User: The target is the manganese transport regulator: MAQKTPNTEMSSVQGEYLIRVYTMLREGSRVVGSRLAERLGVSASAVTQAFQRMERQGLAVIDQEWGVQLTPEGRSIAESIIRRHYLIERLLVDTLGFDWADADDEAERLEHSLSPKLETYLFESLGQPTTCPHGNPFPGSPDEERLLGARKLTETKAGESVEILRITEEGEDEGDLLRFAHDHGLLPGTSAVVEEIDLRAGHLMLSVEELHVEMPARWAQCVRVSSPASETTEISG

The starting binder is a nanobody, numbered sequentially along its chain: EVQLVESGGGVVQPGGSLRLSCVASRIGYRFLIMAWYRQTPGNQRDWLATILPSGLSAYADSVKGRFTVSRDNAKNTVYLQMNSLRPEDTALYYCRDRYRDYWGQGTLVTVSS

Co-folded model of the target and the binder:
């Protein structure tokens, strides 16, 4: 029986697969090998071999009906890696002034080196953050359900005012989406007005802080926004 | 922890100019999306201008053509250049970090003859 090794001994490649399975499941998505292959830039056969390795190690179960699922051990390890990833992003962006759009890639390089002791110290020294710089919730944080359940920008209507909540982990894998968001102010906490949605033409028109932005629909589906005005707002000020 | 500090306020005659500055108290703090507001006694804070990381900016109609927001990333500073000042521009002026939702303490601008 394969026993899960400590996170610091897992290969960076295996960790990348595990995190992406976890984030797809968090979003309520079925884990489909072809989508994962696309996100990672690898072959379908490499994905299949990775799933088989995770299953042999007791980290995942390949279910014909439900797709790839994580075992409790697999989920626990994925959550540990993602917490380290988010803490490194916060350190880079908030403390060191590292580029907001580049922090995801840099954190991926560093996450396997972060010890549990340093992880604890970073969490405290950074003020116990509840989200990464891109708005995604730490596993177990108070706002996790609200943020994970937030609607897509593509699910809004023309004329609506929204708050940008997060760019999904899938969105962080989409080419230049983080750079686009950085440059056009599509940052967590900012306001936007949906001016036009034309899904057949494949774009949306937004007003972000009074500036007009045209955005591909494929990117907009990776942006999560506040609920319609019928809900009680949670933001003062 | 991080404080935004406005400066450059003062007393000026109608038609005059002032330049306000906004800095963060921490050296490693990188501004992303920043905005300027002003407030008169008994009223809500009014939005004046926003500047994006790209340098693109937008303005409220009341100040368009008279005020210019800019940024100097090397100095980690955001500016509000105010020209053709009027008595109605008398207010407490704030910068705001729209990403982290921090406000500065405010700097007073008085336009009087």
């Amino acid at each position: 029986m394969a026993q899960k090794t400590p996170n610091t001994e897992m290969s960076s490649v295996q960790g990348e697969y595990l995190i992406r399975v976890y984030t797809m499941l968090r979003e309520g998505s079925r884990v489909v090998g072809s989508r994962l292959a696309e996100r990672l830039g690898v072959s379908a056969s490499a994905v299949t071999q990775a799933f088989q390795r995770m299953e042999r190690q007791g980290l995942a179960v390949i279910d014909q009906e439900w797709g790839v699922q994580l075992t409790p051990e697999g989920r626990s390890i994925a959550e540990s890696i993602i917490r380290r990833h988010y803490l490194i992003e916060r350190l880079l962006v908030d403390t060191l002034g590292f580029d907001w759009a580049d922090a995801d890639d840099e954190a991926e390089r560093l996450e396997h080196s972060l010890s549990p002791k340093l992880e604890t110290y970073l969490f405290e020294s950074l003020g116990q953050p509840t989200t990464c710089p891109h708005g995604n919730p730490f596993p177990g944080s108070p706002d996790e359900e609200r943020l994970l359940g937030a609607r897509k920008l593509t699910e809004t209507k023309a004329g609506e005012s929204v708050e940008i909540l997060r760019i999904t982990e899938e969105g962080e894998d989409e080419g230049d989406l983080l750079r686009f968001a950085h440059d056009h102010g599509l940052l967590p906490g900012t306001s936007a007005v949906v001016e036009e949605i034309d899904l057949r033409a494949g774009h949306l028109m937004l007003s972000v802080e009074e500036l007009h932005v045209e955005m591909p629909a494929r990117w907009a589906q990776c942006v999560r926004v506040s609920s319609p005005a019928s809900e009680t707002t949670e933001i003062s000020g | 922890e991080v404080q935004l500090v406005e400066s450059g306020g003062g007393v000026v005659q109608p038609g005059g100019s002032l330049r306000l500055s906004c800095v963060a108290s921490r050296i490693g703090y990188r501004f992303l999306i920043m905005a300027w507001y002003r407030q008169t006694p008994g009223n809500q804070r009014d939005w004046l201008a926003t500047i994006l990381p790209s340098g693109l900016s937008a303005y409220a109609d009341s100040v368009k053509g008279r005020f210019t927001v800019s940024r100097d990333n090397a100095k980690n500073t955001v500016y509000l250049q105010m020209n053709s000042l009027r008595p109605e521009d008398t207010a407490l002026y704030y910068c705001r970090d729209r990403y982290r939702d921090y406000w500065g303490q405010g700097t007073l601008v008085t336009v009087s003859s």

Model: Every structure and binding effect here is a computer prediction, not a measurement.

User: Binder Pro53, in CDR2, rests against target His182. What happens to affinity when p.Pro53Asn is introduced?

Model: Predicted affinity falls sharply, so the starting sequence remains the working design. No reliable bound arrangement emerges. Proline restricts the backbone, and it may hold this loop in a shape that fits the target.

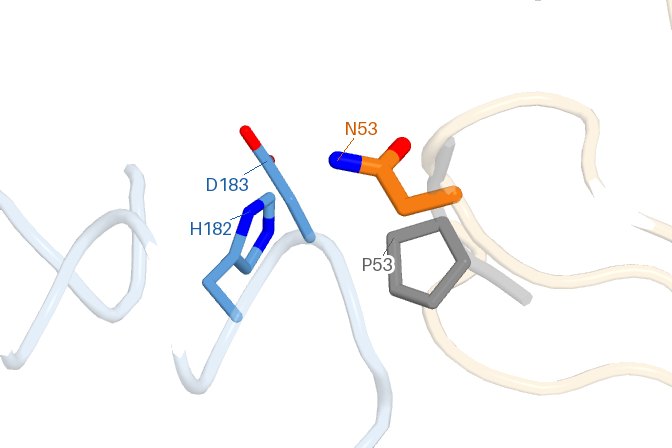
Close-up of p.Pro53Asn, with the old side chain in gray, the new one in orange, and target His182 and Asp183 in blue. Each close-up shows one of several predicted models, with close polar atoms joined by dashes; some don't hold up in repeat predictions, and the text doesn't count them.

User: Binder Leu56, also in CDR2, only grazes target Leu211. Should p.Leu56Arg be avoided?

Model: No, it boosts predicted binding and joins the working design. Arginine lies against target Leu211 and hydrogen-bonds to the backbone of His212. Its long stem probably supplies packing while its polar tip makes a bond that leucine cannot.

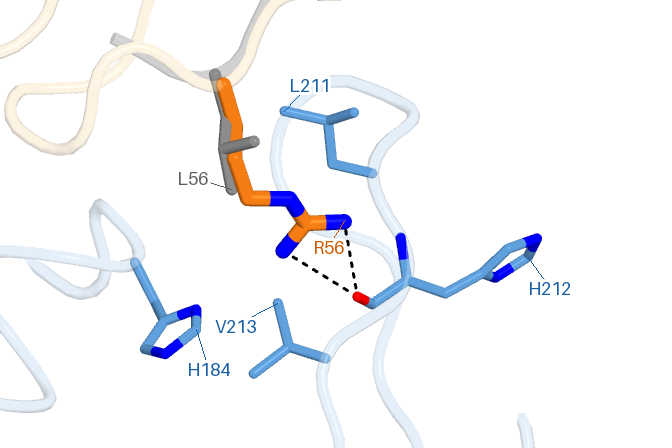
Close-up of p.Leu56Arg with target His184, Leu211, His212 and Val213.

User: Binder Thr50, in CDR2, touches target Glu209 and hydrogen-bonds to it. Judge the p.Thr50Leu candidate: does binding drop?

Model: Yes, modelled binding drops, so Thr50 stays. Leucine still touches Glu209 but loses the hydrogen bond. Binder Arg26, Ile33 and Trp47 also lose their respective contacts with target Asp94, Thr190 and Glu210, suggesting that the bulkier, nonpolar side chain shifts the fit.

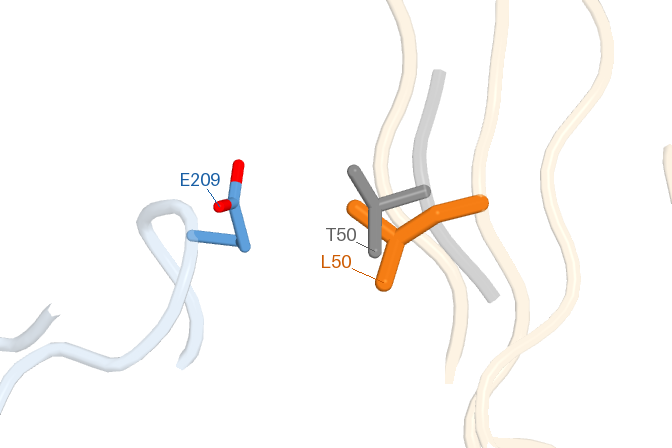
Close-up of p.Thr50Leu with target Glu209.

User: Binder Tyr99, in CDR3, sits against target Trp100, Leu187 and Pro188 and hydrogen-bonds to the Pro133 backbone. What does p.Tyr99Phe do to affinity?

Model: Computed affinity falls, and tyrosine is kept. Phenylalanine retains target Trp100 and Leu187 but loses Pro188 and the hydrogen bond. Elsewhere, binder Arg30 gains packing against target Asp99, while binder Trp47 leaves target Glu210. The tyrosine hydroxyl likely anchors the ring.

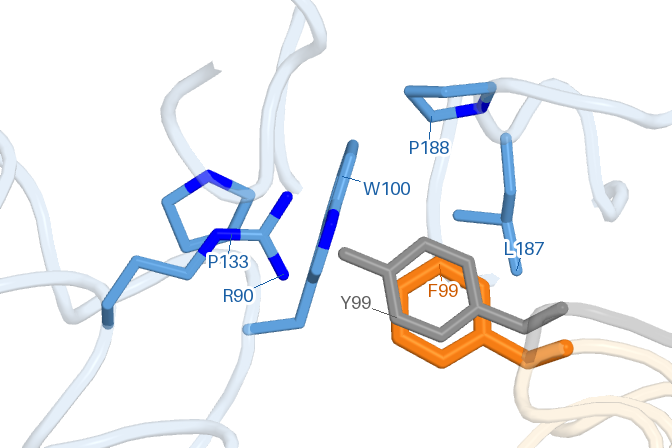
Close-up of p.Tyr99Phe with target Trp100, Pro133, Leu187 and Pro188.

User: Back at binder Pro53, which contacts target His182, should p.Pro53Lys be avoided?

Model: Yes, predicted binding drops steeply, and proline stays. As with asparagine, the complex cannot be placed with confidence. A long, flexible, charged residue presumably replaces neither proline's rigidity nor its compact ring.

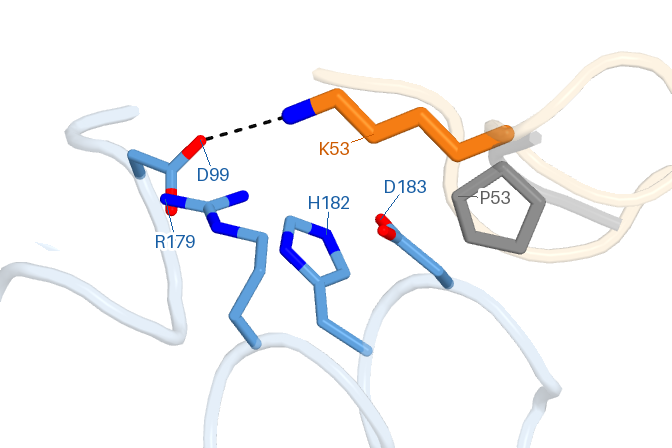
Close-up of p.Pro53Lys with target Asp99, Arg179, His182 and Asp183.

User: Binder Ser57, in CDR2, just brushes target Leu211. Judge p.Ser57Tyr: does binding drop?

Model: Yes, it is predicted to drop, so serine remains. Tyrosine makes the same marginal contact, gaining nothing from its large ring. The contacts do not explain the loss.

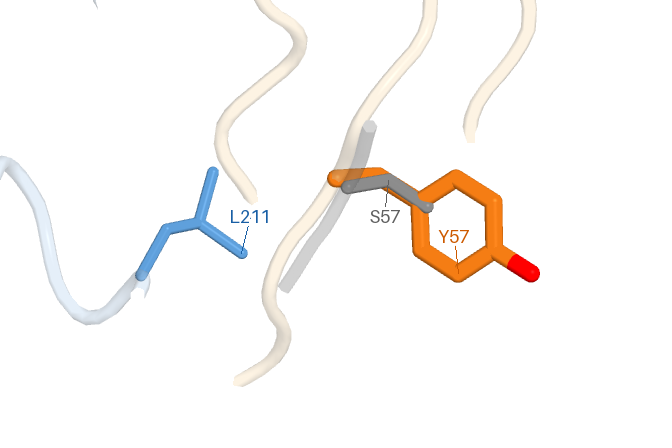
Close-up of p.Ser57Tyr with target Leu211.

User: Binder Arg56 lies along target Leu211 and bonds to the His212 backbone. What happens to affinity with p.Arg56Phe?

Model: Expected affinity falls, and the working design keeps arginine. Phenylalanine still meets Leu211 but cannot form the hydrogen bond. Both leucine and phenylalanine trail arginine, which suggests that hydrophobic contact alone is not enough here.

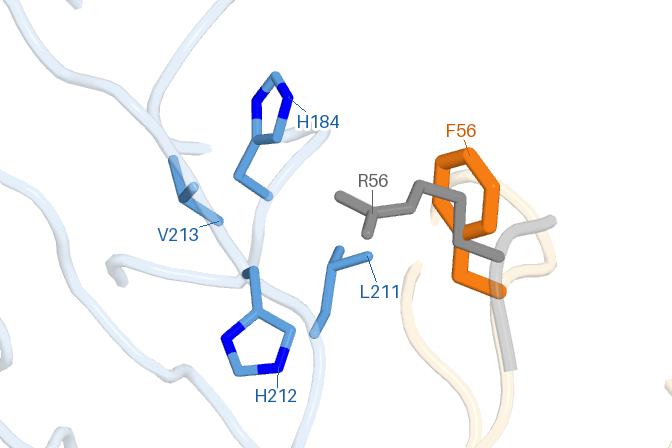
Close-up of p.Arg56Phe with target His184, Leu211, His212 and Val213.

User: Binder Arg98, in CDR3, forms a salt bridge with target Glu209. Should p.Arg98Ser be avoided?

Model: Yes, computed binding drops, so Arg98 stays. Serine makes no lasting contact with the target, probably because it is too short to reach the glutamate.

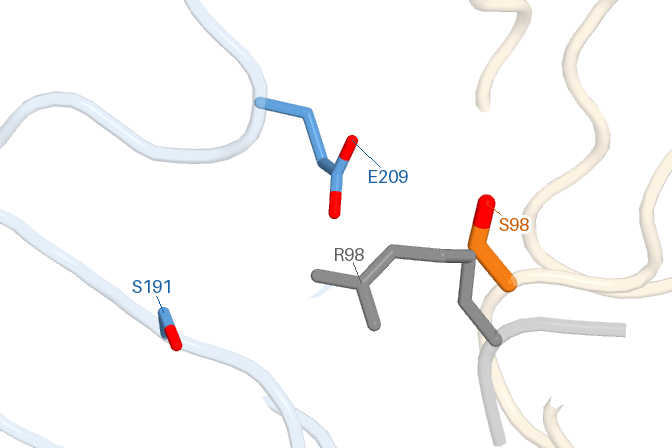
Close-up of p.Arg98Ser with target Ser191 and Glu209.

User: Binder Arg26, in CDR1, hydrogen-bonds to the backbone of target Asp94. Judge p.Arg26Ser: does binding drop?

Model: No, predicted binding holds about steady, and the working design is unchanged. Serine has no persistent target contact, so the arginine's bond seems to contribute little, perhaps because water replaces it easily.

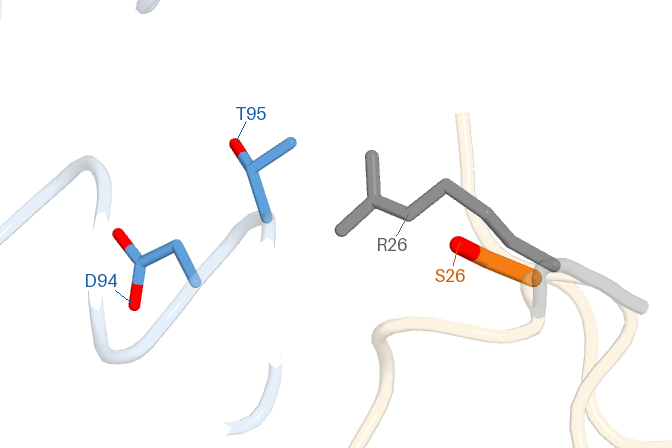
Close-up of p.Arg26Ser with target Asp94 and Thr95.

User: What happens to affinity when p.Arg26His replaces that same arginine, with its bond to target Asp94?

Model: Modelled affinity again holds roughly steady, and arginine is retained. Histidine only skims target Thr95, while binder Arg30 gains packing against target Asp99. This position appears tolerant of quite different side chains.

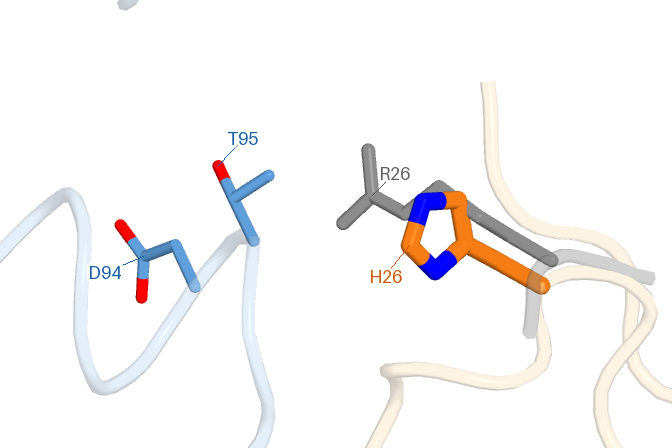
Close-up of p.Arg26His with target Asp94 and Thr95.

User: Binder Pro53 still leans on target His182. Should p.Pro53His be avoided?

Model: Yes, predicted binding drops, though less than with asparagine or lysine, and proline stays. Histidine keeps the His182 contact. Its ring may recover some packing without providing proline's backbone constraint.

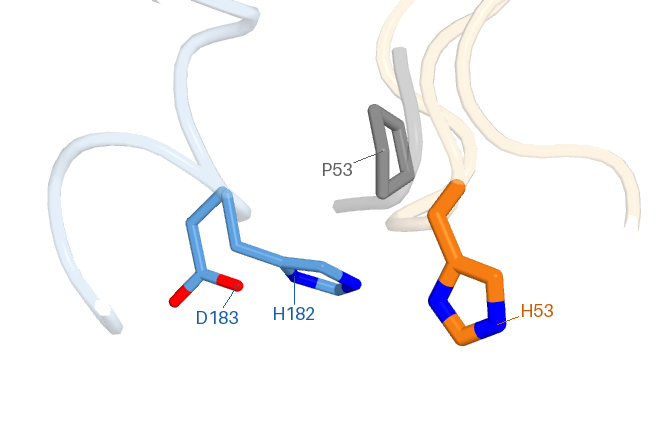
Close-up of p.Pro53His with target His182 and Asp183.

User: Binder Phe31, in CDR1, has no stable contact with the target. Judge the p.Phe31Leu candidate: does binding drop?

Model: No, computed binding climbs, and Leu31 enters the working design alongside Arg56. Leucine does not engage the target either, and binder Arg30 loses its salt bridge with target Asp99. The contacts do not account for the gain, though an effect on loop shape is possible.

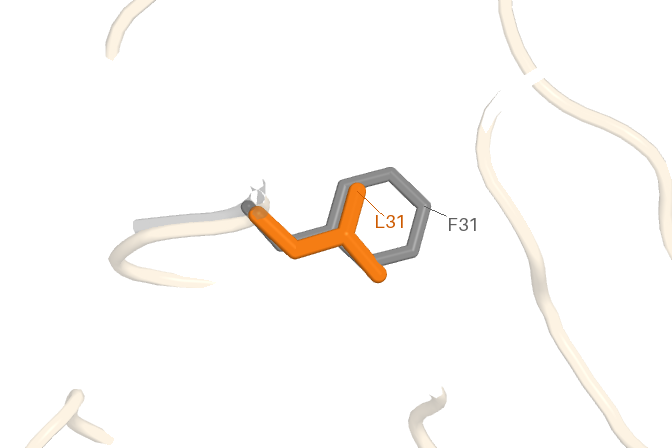
Close-up of p.Phe31Leu, with no target residue near enough to be drawn.

User: Binder Ser54, in CDR2, touches target Asp183 and hydrogen-bonds to its backbone. How does affinity respond to p.Ser54Gly?

Model: Predicted affinity rises, and the substitution is carried forward. Glycine bonds to Asp183 backbone to backbone. Binder Leu52 gains contact with target Glu209, binder Pro53 meets target Asp183, and binder Tyr99 bonds to the backbone of target Pro188. Meanwhile, binder Arg30, Leu32 and Trp47 lose packing against target Gly97, Trp100 and Glu210, respectively. Having no side chain, glycine may let the loop settle closer.

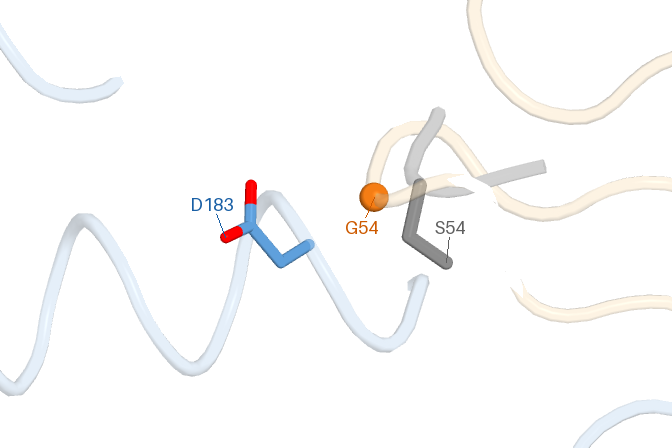
Close-up of p.Ser54Gly with target Asp183.

User: Binder Leu32, in CDR1, sits against target Leu187. Should p.Leu32Phe be avoided?

Model: Not necessarily; it is predicted to be about neutral, and leucine stays. Phenylalanine keeps target Leu187 and adds Gly185 and Thr190, but binder Arg26 loses a hydrogen bond to the backbone of target Thr95. The extra contacts may be too superficial to matter.

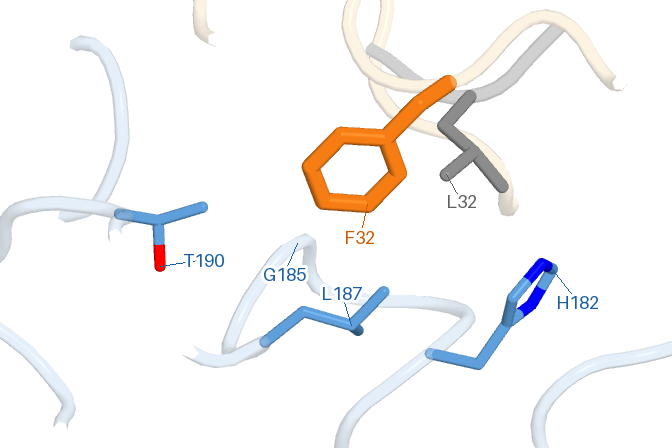
Close-up of p.Leu32Phe with target His182, Gly185, Leu187 and Thr190.

User: Binder Arg98 still pairs its charge with target Glu209. Judge p.Arg98His: does binding drop?

Model: No, modelled binding holds about steady, and arginine remains. Histidine replaces the salt bridge with a hydrogen bond to Glu209. Given the loss with serine, reaching this glutamate seems more important than carrying a full positive charge.

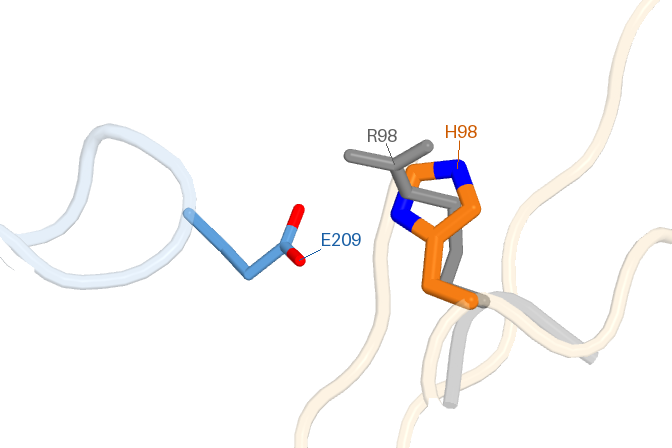
Close-up of p.Arg98His with target Glu209.

User: Which design comes out best overall?

Model: The one carrying p.Phe31Leu/p.Ser54Gly/p.Leu56Arg, which is predicted to bind far better than the start, with a confidently modelled interface: EVQLVESGGGVVQPGGSLRLSCVASRIGYRLLIMAWYRQTPGNQRDWLATILPGGRSAYADSVKGRFTVSRDNAKNTVYLQMNSLRPEDTALYYCRDRYRDYWGQGTLVTVSS

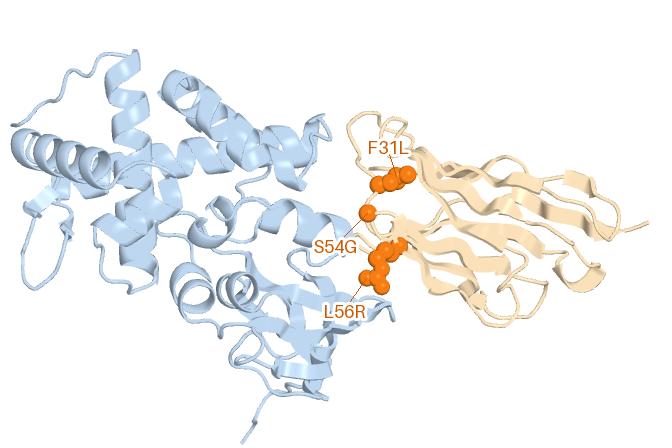
The whole final complex, with the target in pale blue, the binder in pale orange and the substituted positions as orange spheres.

User: What does this target want from a binder?

Model: The predictions favor hydrogen bonds to the target's backbone, combined with packing around its Leu187 and Leu211. In CDR2, that means rigid Pro53 against target His182, tiny Gly54 beside target Asp183, and long, polar Arg56 reaching target His212. Binder Leu52 and Ala58 add packing against target Leu211.

Around target Glu209, they favor small, polar threonine at binder position 50 and a partner that can reach it, arginine or histidine, at 98. Target Leu187 suits binder Tyr99, with its hydroxyl intact, and either leucine or phenylalanine at 32. In CDR1, leucine is preferred over phenylalanine at 31, and position 26 is tolerant. Binder Gly28 and Arg30 bond to the backbone of target Gly97, though no candidate tests them.

The predictions argue most strongly against replacing binder Pro53, especially with asparagine or lysine. They also disfavor leucine at 50, leucine or phenylalanine at 56, tyrosine at 57, serine at 98 and phenylalanine at 99.